The target is a bacterial methyltransferase type 11 domain-containing protein.

Target sequence: MGIYRDVILPRLCDLSMRNERLRPYRERVIGAAQGRVLEIGVGSGLNLPFYGPVVGEVLALEPSAGLVAMAREAPRSDLPVSFIDASAEAIPLDDKSVDTVVTTWTLCTIPDAAAALTEMRRVLRPGGKLLFVEHGLAPDRGVRWWQDTLTPVWRRISGGCHLNRPIRSMIECGGFRMERVETGYMQGPKPMTFMYEGSARPE

Starting nanobody, numbered sequentially along the chain: EVQLVESGGGLVQTGGSLRLSCTASGSISDFNVMGWYRQVPGTQYELVAGIFKYGTTVYEDSVKGRFTISRDNAKNTLYLQMNSLKPEDTGMYYCAGKEIGKRPYSWGQGTQVTVSS

Modelled complex:
Amino acid sequence: MGIYRDVILPRLCDLSMRNERLRPYRERVIGAAQGRVLEIGVGSGLNLPFYGPVVGEVLALEPSAGLVAMAREAPRSDLPVSFIDASAEAIPLDDKSVDTVVTTWTLCTIPDAAAALTEMRRVLRPGGKLLFVEHGLAPDRGVRWWQDTLTPVWRRISGGCHLNRPIRSMIECGGFRMERVETGYMQGPKPMTFMYEGSARPE
Amino acid sequence: EVQLVESGGGLVQTGGSLRLSCTASGSISDFNVMGWYRQVPGTQYELVAGIFKYGTTVYEDSVKGRFTISRDNAKNTLYLQMNSLKPEDTGMYYCAGKEIGKRPYSWGQGTQVTVSS
Repeated sequence: MGIYRDVILPRLCDLSMRNERLRPYRERVIGAAQGRVLEIGVGSGLNLPFYGPVVGEVLALEPSAGLVAMAREAPRSDLPVSFIDASAEAIPLDDKSVDTVVTTWTLCTIPDAAAALTEMRRVLRPGGKLLFVEHGLAPDRGVRWWQDTLTPVWRRISGGCHLNRPIRSMIECGGFRMERVETGYMQGPKPMTFMYEGSARPE
Repeated sequence: EVQLVESGGGLVQTGGSLRLSCTASGSISDFNVMGWYRQVPGTQYELVAGIFKYGTTVYEDSVKGRFTISRDNAKNTLYLQMNSLKPEDTGMYYCAGKEIGKRPYSWGQGTQVTVSS
């Protein structure tokens, strides 16, 4: 509540997400989006410059007022963007209303990620895609131990981010069929940098 | 304004190859993204392949492994090498790019690709 949640934490999140090592992930994931796009957890709007010309509009979902304020100022050229102040756990959109759902480094922070994934599936049109890049549970036992050990503390200071979420399994259990998934470490602390990147389709 | 002109389209049999070129009237070195887009009659434009300023590429899943996008900033030209063509690749192909500074996308006039059975 108050200053930390509304002012300090959004600025810390923004600083952490401006890491240039994240740029290629944004280019690949956001660059593949098309049509009417729902972006889960738009944050400070760092993805907005990467949407291509086959994206007709972006519906930008972000419950944090501090992050939305930054996102409204982000460069986005001629792209129509509508900001939606809502949780991904209850998306205020009709069934089968969007062509692409995008989530980048957000599933770790959503309290009920299963509910959010069900909602993402609900709003996707037949033939639509979920595009994702997320950090989560690593395959290495030593890294997993650190992820499990650090997550309770990390959740308190990061606004709820889990280091140990099994991203692939979560997406599949949310009613998606994986079309493509690539995994690996990005440069950085291993408990925080095991990436899942890919696309999935609603079953 | 920078003008983009596509060339290299044509009629080809299934399994064949084509190389599309997109030549700009000015420098493309400041384009932060360029790409090839296609339209099948009666549908919206869809991404075929994109390339970002520092070399990241993105491909539509149906063409991945068959198509290769590249750019030559010195020649102000974007290329699309299209191999193992299928009838579903038939369509009008457009080159587009976006300059730094939030300008609208620059678009070409299109070049027709037709893949016969």

All structures and effects here were computed rather than measured, by comparing the interfaces predicted for each design.

The first step was F52D in the nanobody's CDR2, and computed binding went down sharply. The phenylalanine had rested against the target's E27, and the variant could not be placed reliably. Aspartate probably both removed a broad contact surface and brought a negative charge near that glutamate.

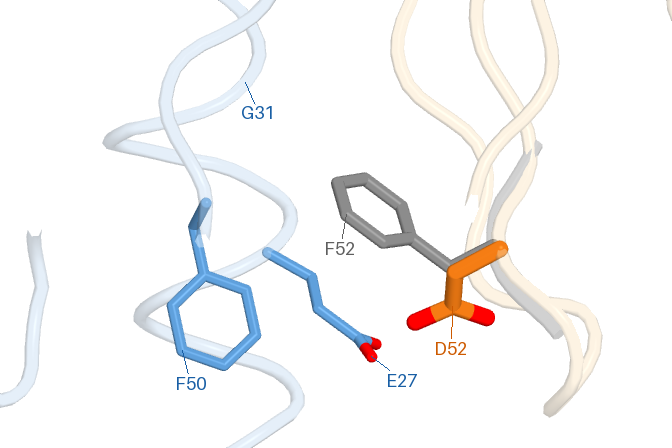
F52D laid onto the earlier pose near the target's E27, G31 and F50, with the old side chain gray, the new one orange and target residues blue. The close-ups each come from a single predicted structure, whose polar contacts are dashed; a bond that most other predictions lack is treated as absent in the text.

Next came P104D/Y105L in CDR3, a much poorer predicted binder. P104 had only grazed the target's D78, while Y105 had lain against its G52 and P53. With no dependable structure for the variant, either replacement could be responsible, although aromatic rings often stack well on proline.

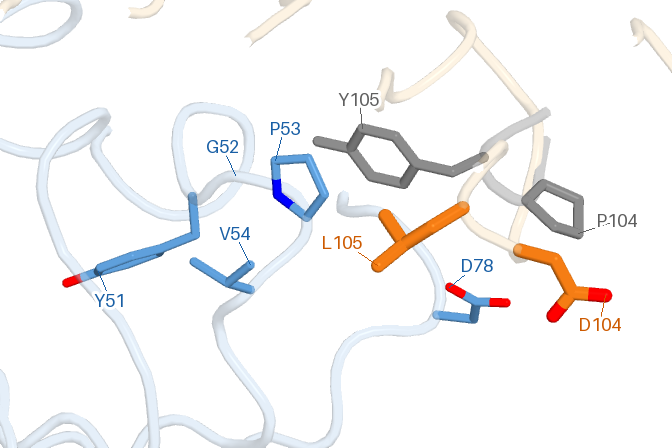
P104D/Y105L beside the target's Y51 to V54 and D78.

V58Y/R103P was far less likely to bind, by the model. V58 in CDR2 had nestled against the target's helix at R28, G31 and A32, and R103 in CDR3 had brushed the target's S77. The new binding position was uncertain. Tyrosine may have crowded the helix, or proline may have distorted the loop.

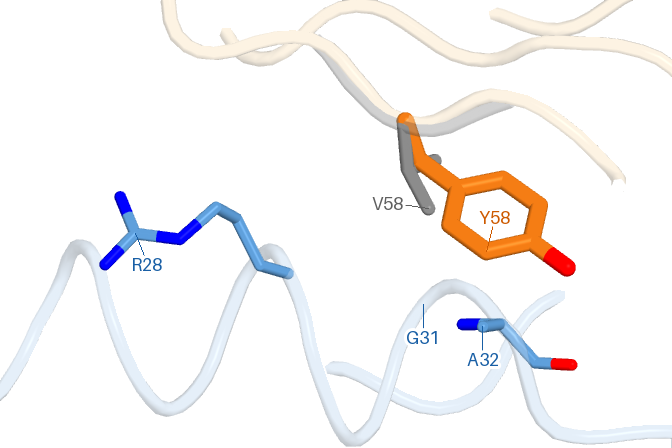
V58Y laid onto the earlier pose by the target's R28, G31 and A32.

With R103Y/Y105Q, predicted affinity decreased. The pair altered the light touch on the target's S77 and removed the ring over its G52 and P53. No trustworthy pose emerged to show what the new side chains did.

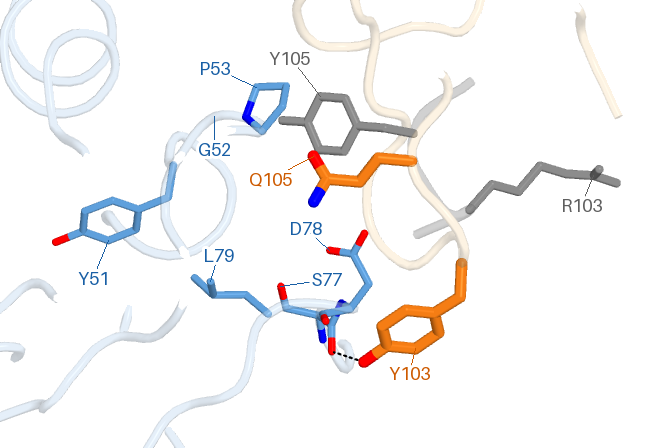
R103Y/Y105Q near the target's Y51 to P53 and S77 to L79.

F52L/T56R was predicted to diminish binding greatly. Both original CDR2 residues had touched the target's E27, T56 through a hydrogen bond. Arginine might seem a natural partner for glutamate, but it is much longer than threonine, and the target's R28 is next door. The variant's placement was unreliable, so neither replacement could be singled out.

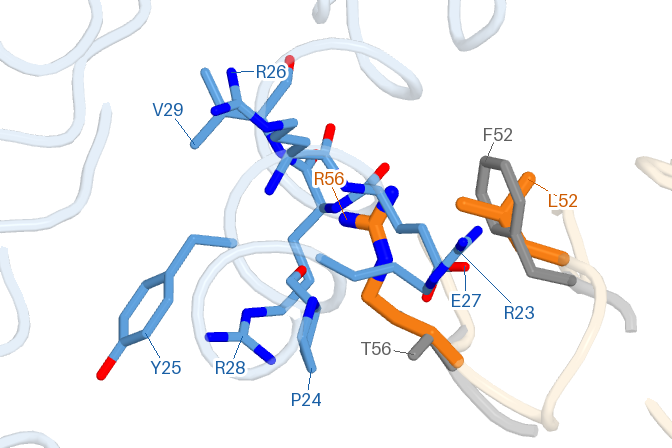
F52L/T56R laid onto the earlier pose along the target's R23 to V29.

K98G, in CDR3, sent computed binding steeply down. The lysine had hydrogen-bonded to the target's S77, and the model found no convincing arrangement without it. Glycine has no side chain to reach the target and may also have loosened the loop.

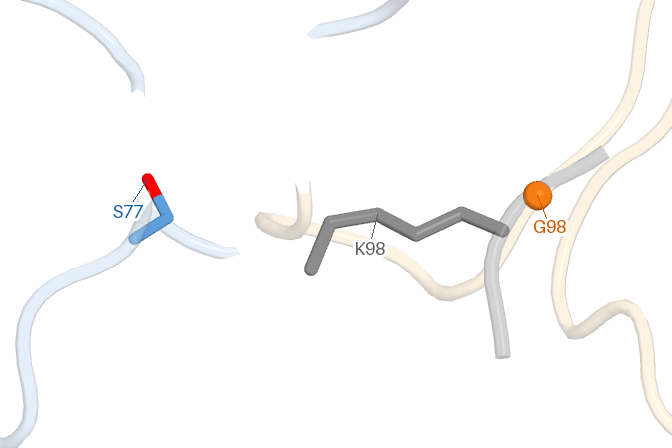
K98G near the target's S77.

The following step, N32F/P104D, increased predicted affinity and replaced the starting nanobody as the best design so far. In CDR1, N32 had made no consistent contact, whereas phenylalanine met the target's F50, a plausible pairing of hydrophobic rings. D104 sat near the like-charged D78 of the target, yet the neighboring R103 gained a salt bridge to that aspartate. K98 lost its hydrogen bond to the target's S77. The replacements came together, so neither earned the credit alone.

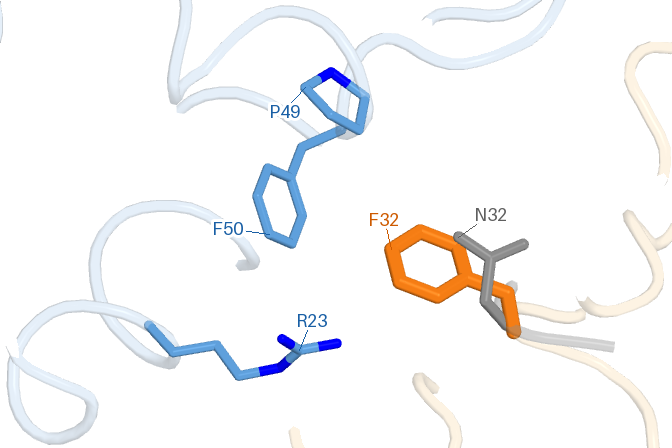
N32F by the target's R23, P49 and F50.

Adding V33R in CDR1 was predicted to boost binding greatly, and it was carried forward. Valine had had no steady partner. Arginine reached the target's G31, lying against it and hydrogen-bonding to the backbone of both G31 and F50. Its length and hydrogen-bond donors seem well suited to backbone carbonyls that valine could not engage.

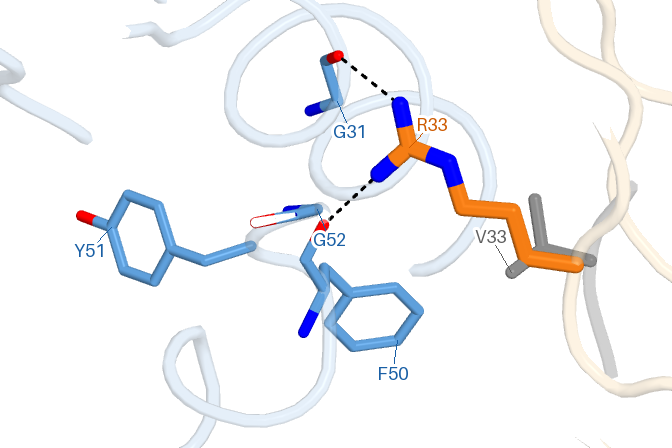
V33R among the target's G31, F50, Y51 and G52.

Y105R made a far poorer predicted binder than the best design so far. The ring covering the target's G52 and P53 was gone, and the complex could no longer be modelled with confidence. As a lone replacement, it suggested that a flexible, charged chain cannot stand in for that flat surface.

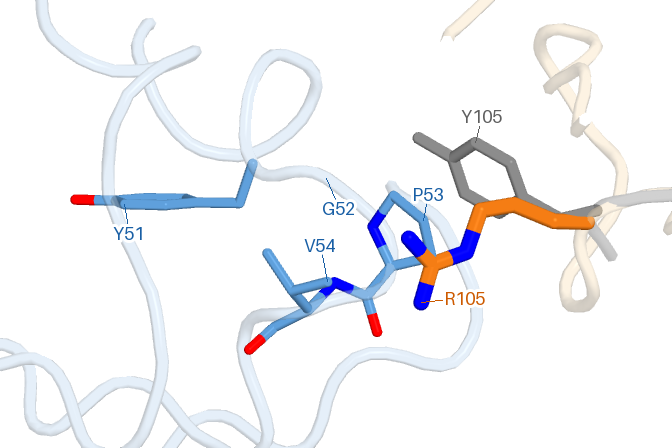
Y105R laid onto the earlier pose at the target's Y51 to V54.

For T56I/Y105H, computed binding also fell a long way. Isoleucine kept the threonine's contacts with the target's E27 and R28 and added P24, but could not hydrogen-bond to E27. Histidine held on to the target's P53 but not G52. Elsewhere, F52 parted from the target's F50, and R103 lost its salt bridge to D78. The added hydrophobic contact apparently could not offset these losses.

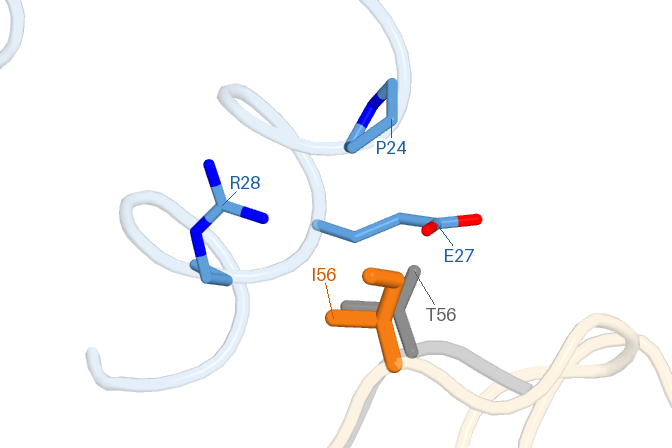
T56I against the target's P24, E27 and R28.

T56L/D104Y was much less likely to bind, by the model. Leucine removed the hydroxyl that bonded to the target's E27, while tyrosine removed the negative charge near its D78. Any relief from repulsion was evidently not enough, though the structure was too uncertain to say why.

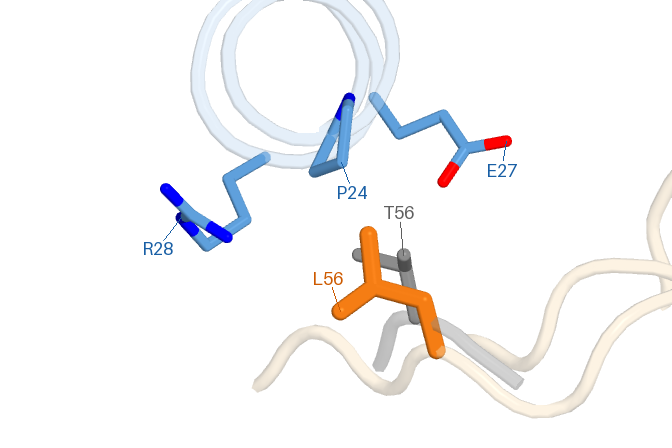
T56L near the target's P24, E27 and R28.

Predicted affinity decreased with Y54W in CDR2. Tyrosine had only skimmed the target's R23, and tryptophan pressed against it more fully. The contacts did not explain the decline.

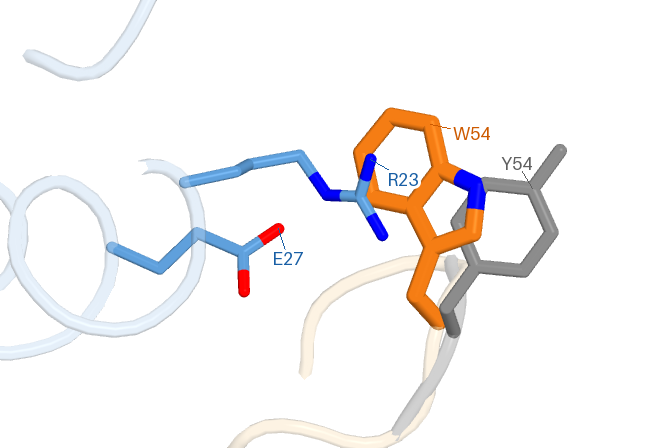
Y54W beside the target's R23 and E27.

Computed binding went up with K98R/D104E, which became the best design so far. Like the lysine, R98 touched the target's S77, but it also hydrogen-bonded to the backbone of P49. E104 remained near the target's negative D78. R103 traded its packing against D78 for a backbone-to-backbone hydrogen bond with it and settled against S77, while F52 gained contact with the target's G31. The new hydrogen bonds may explain the gain, but the two replacements were not separated.

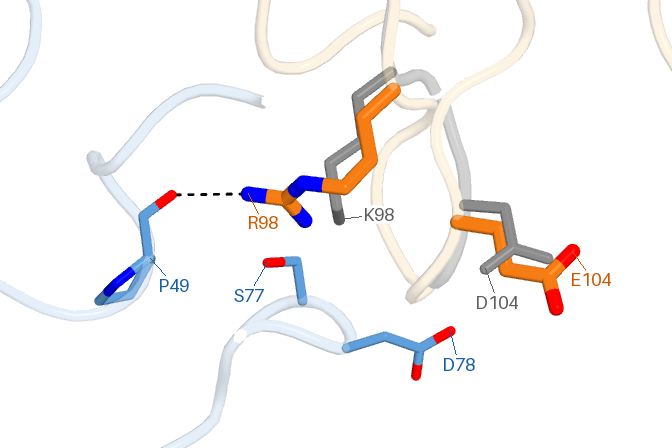
K98R/D104E with the target's P49, S77 and D78.

T56G was predicted to diminish binding. Threonine had both touched and hydrogen-bonded to the target's E27, which glycine scarcely reached. Although R33 picked up contact with the target's G52, the result pointed to the value of a small hydroxyl-bearing side chain at position 56.

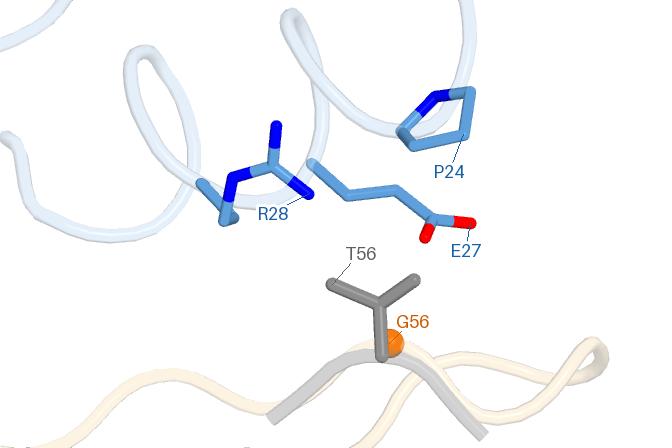
T56G by the target's P24, E27 and R28.

The F32N/Y54H variant was a poorer predicted binder. Returning to asparagine gave up the phenylalanine's contacts with the target's P49 and F50, and histidine only grazed the target's R23, where tyrosine had by now sat snugly. F52 also lost touch with the target's G31. Either replacement could have contributed.

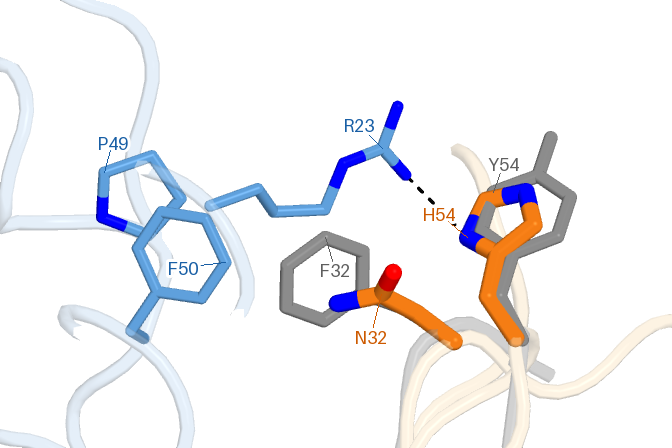
F32N/Y54H near the target's R23, P49 and F50.

R98Q brought a large decrease in predicted affinity. Glutamine lacked the arginine's hydrogen bond to the target's P49 backbone and hardly met S77. F32 also came away from the target's P49, and R33 from G31, despite new contacts of T56 and V58 with the target's R28. A long, basic residue at position 98 may therefore help seat CDR1 as well.

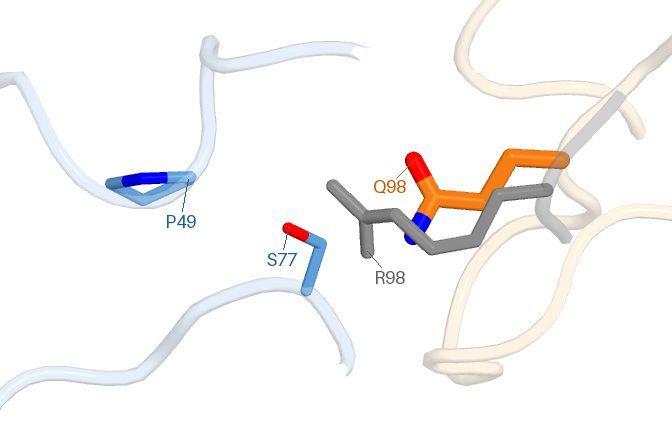
R98Q with the target's P49 and S77.

With F32R, computed binding went down. The ring had lain against the target's P49 and F50, while arginine made only glancing contact with them. V58 gained contact with the target's R28, but this lone replacement supported a preference for a hydrophobic ring at position 32.

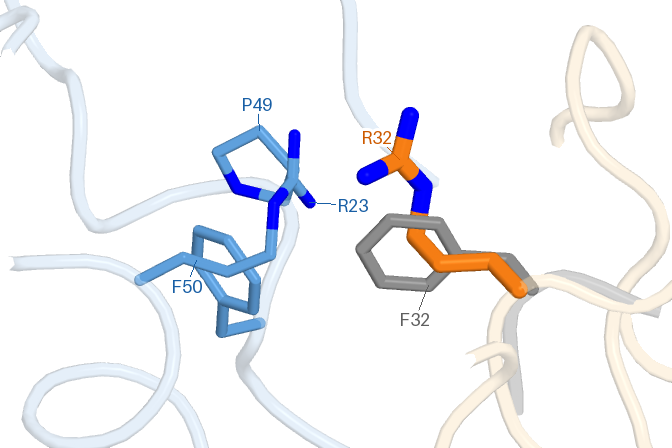
F32R by the target's R23, P49 and F50.

Y105F left predicted affinity essentially unchanged and was not carried forward. Phenylalanine still covered the target's G52 and P53, but lacked the hydrogen bond that tyrosine made to the target's Y51 backbone in this design. R33 shifted its packing from the target's G31 to G52. The ring appeared to matter more than its hydroxyl.

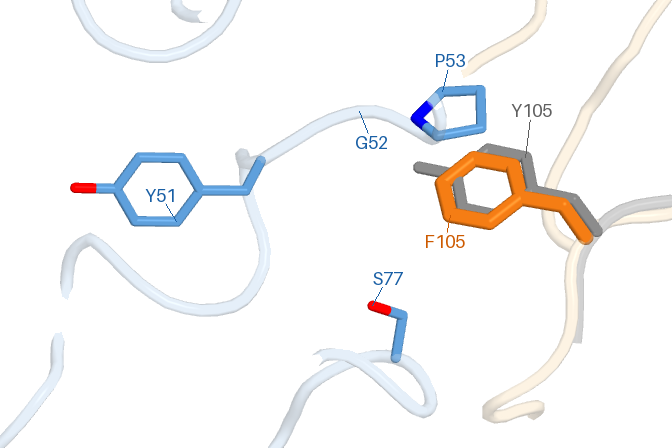
Y105F beside the target's Y51, G52, P53 and S77.

The best design overall carried N32F/V33R/K98R/P104E. It was a far better predicted binder than the starting nanobody, with a confidently modelled interface.

Final sequence: EVQLVESGGGLVQTGGSLRLSCTASGSISDFFRMGWYRQVPGTQYELVAGIFKYGTTVYEDSVKGRFTISRDNAKNTLYLQMNSLKPEDTGMYYCAGREIGKREYSWGQGTQVTVSS

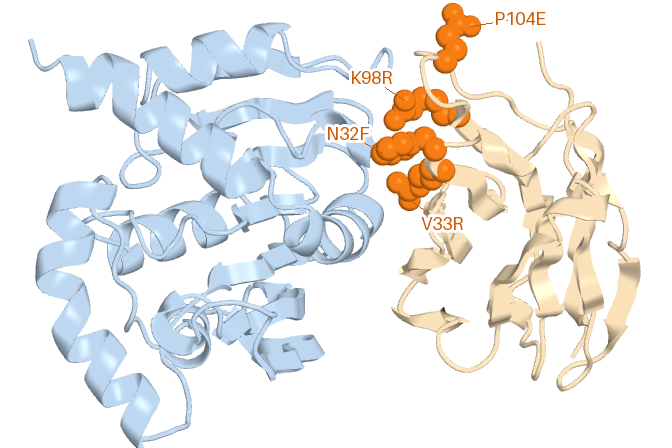
The final complex, with the target pale blue, the nanobody pale orange and side chains that differ from the start as orange spheres.

Against this target, the predictions favor long, basic side chains that reach its backbone: the nanobody's R33 for G31 and F50, and R98 for P49. They also favor aromatic rings, with F32 on the target's P49 and F50, F52 on its E27, G31 and F50, and tyrosine or phenylalanine at 105 over its G52 and P53. The hydroxyl of the nanobody's T56 suits the target's E27, and tyrosine at 54 fared better than tryptophan beside the target's R23.

The nanobody's V58 and R103 also line the interface, but were changed only in combinations. Its framework residues Y37 and W107 meet the target's P53, and D61 forms a salt bridge with the target's K129, though none of these was varied. An acidic residue at nanobody position 104 was tolerated near the target's D78, with no benefit shown on its own. By the model, the things to avoid are an aspartate at 52, losing the hydroxyl at 56, shortening the basic side chain at 98, and exchanging the ring at 32 or 105 for arginine.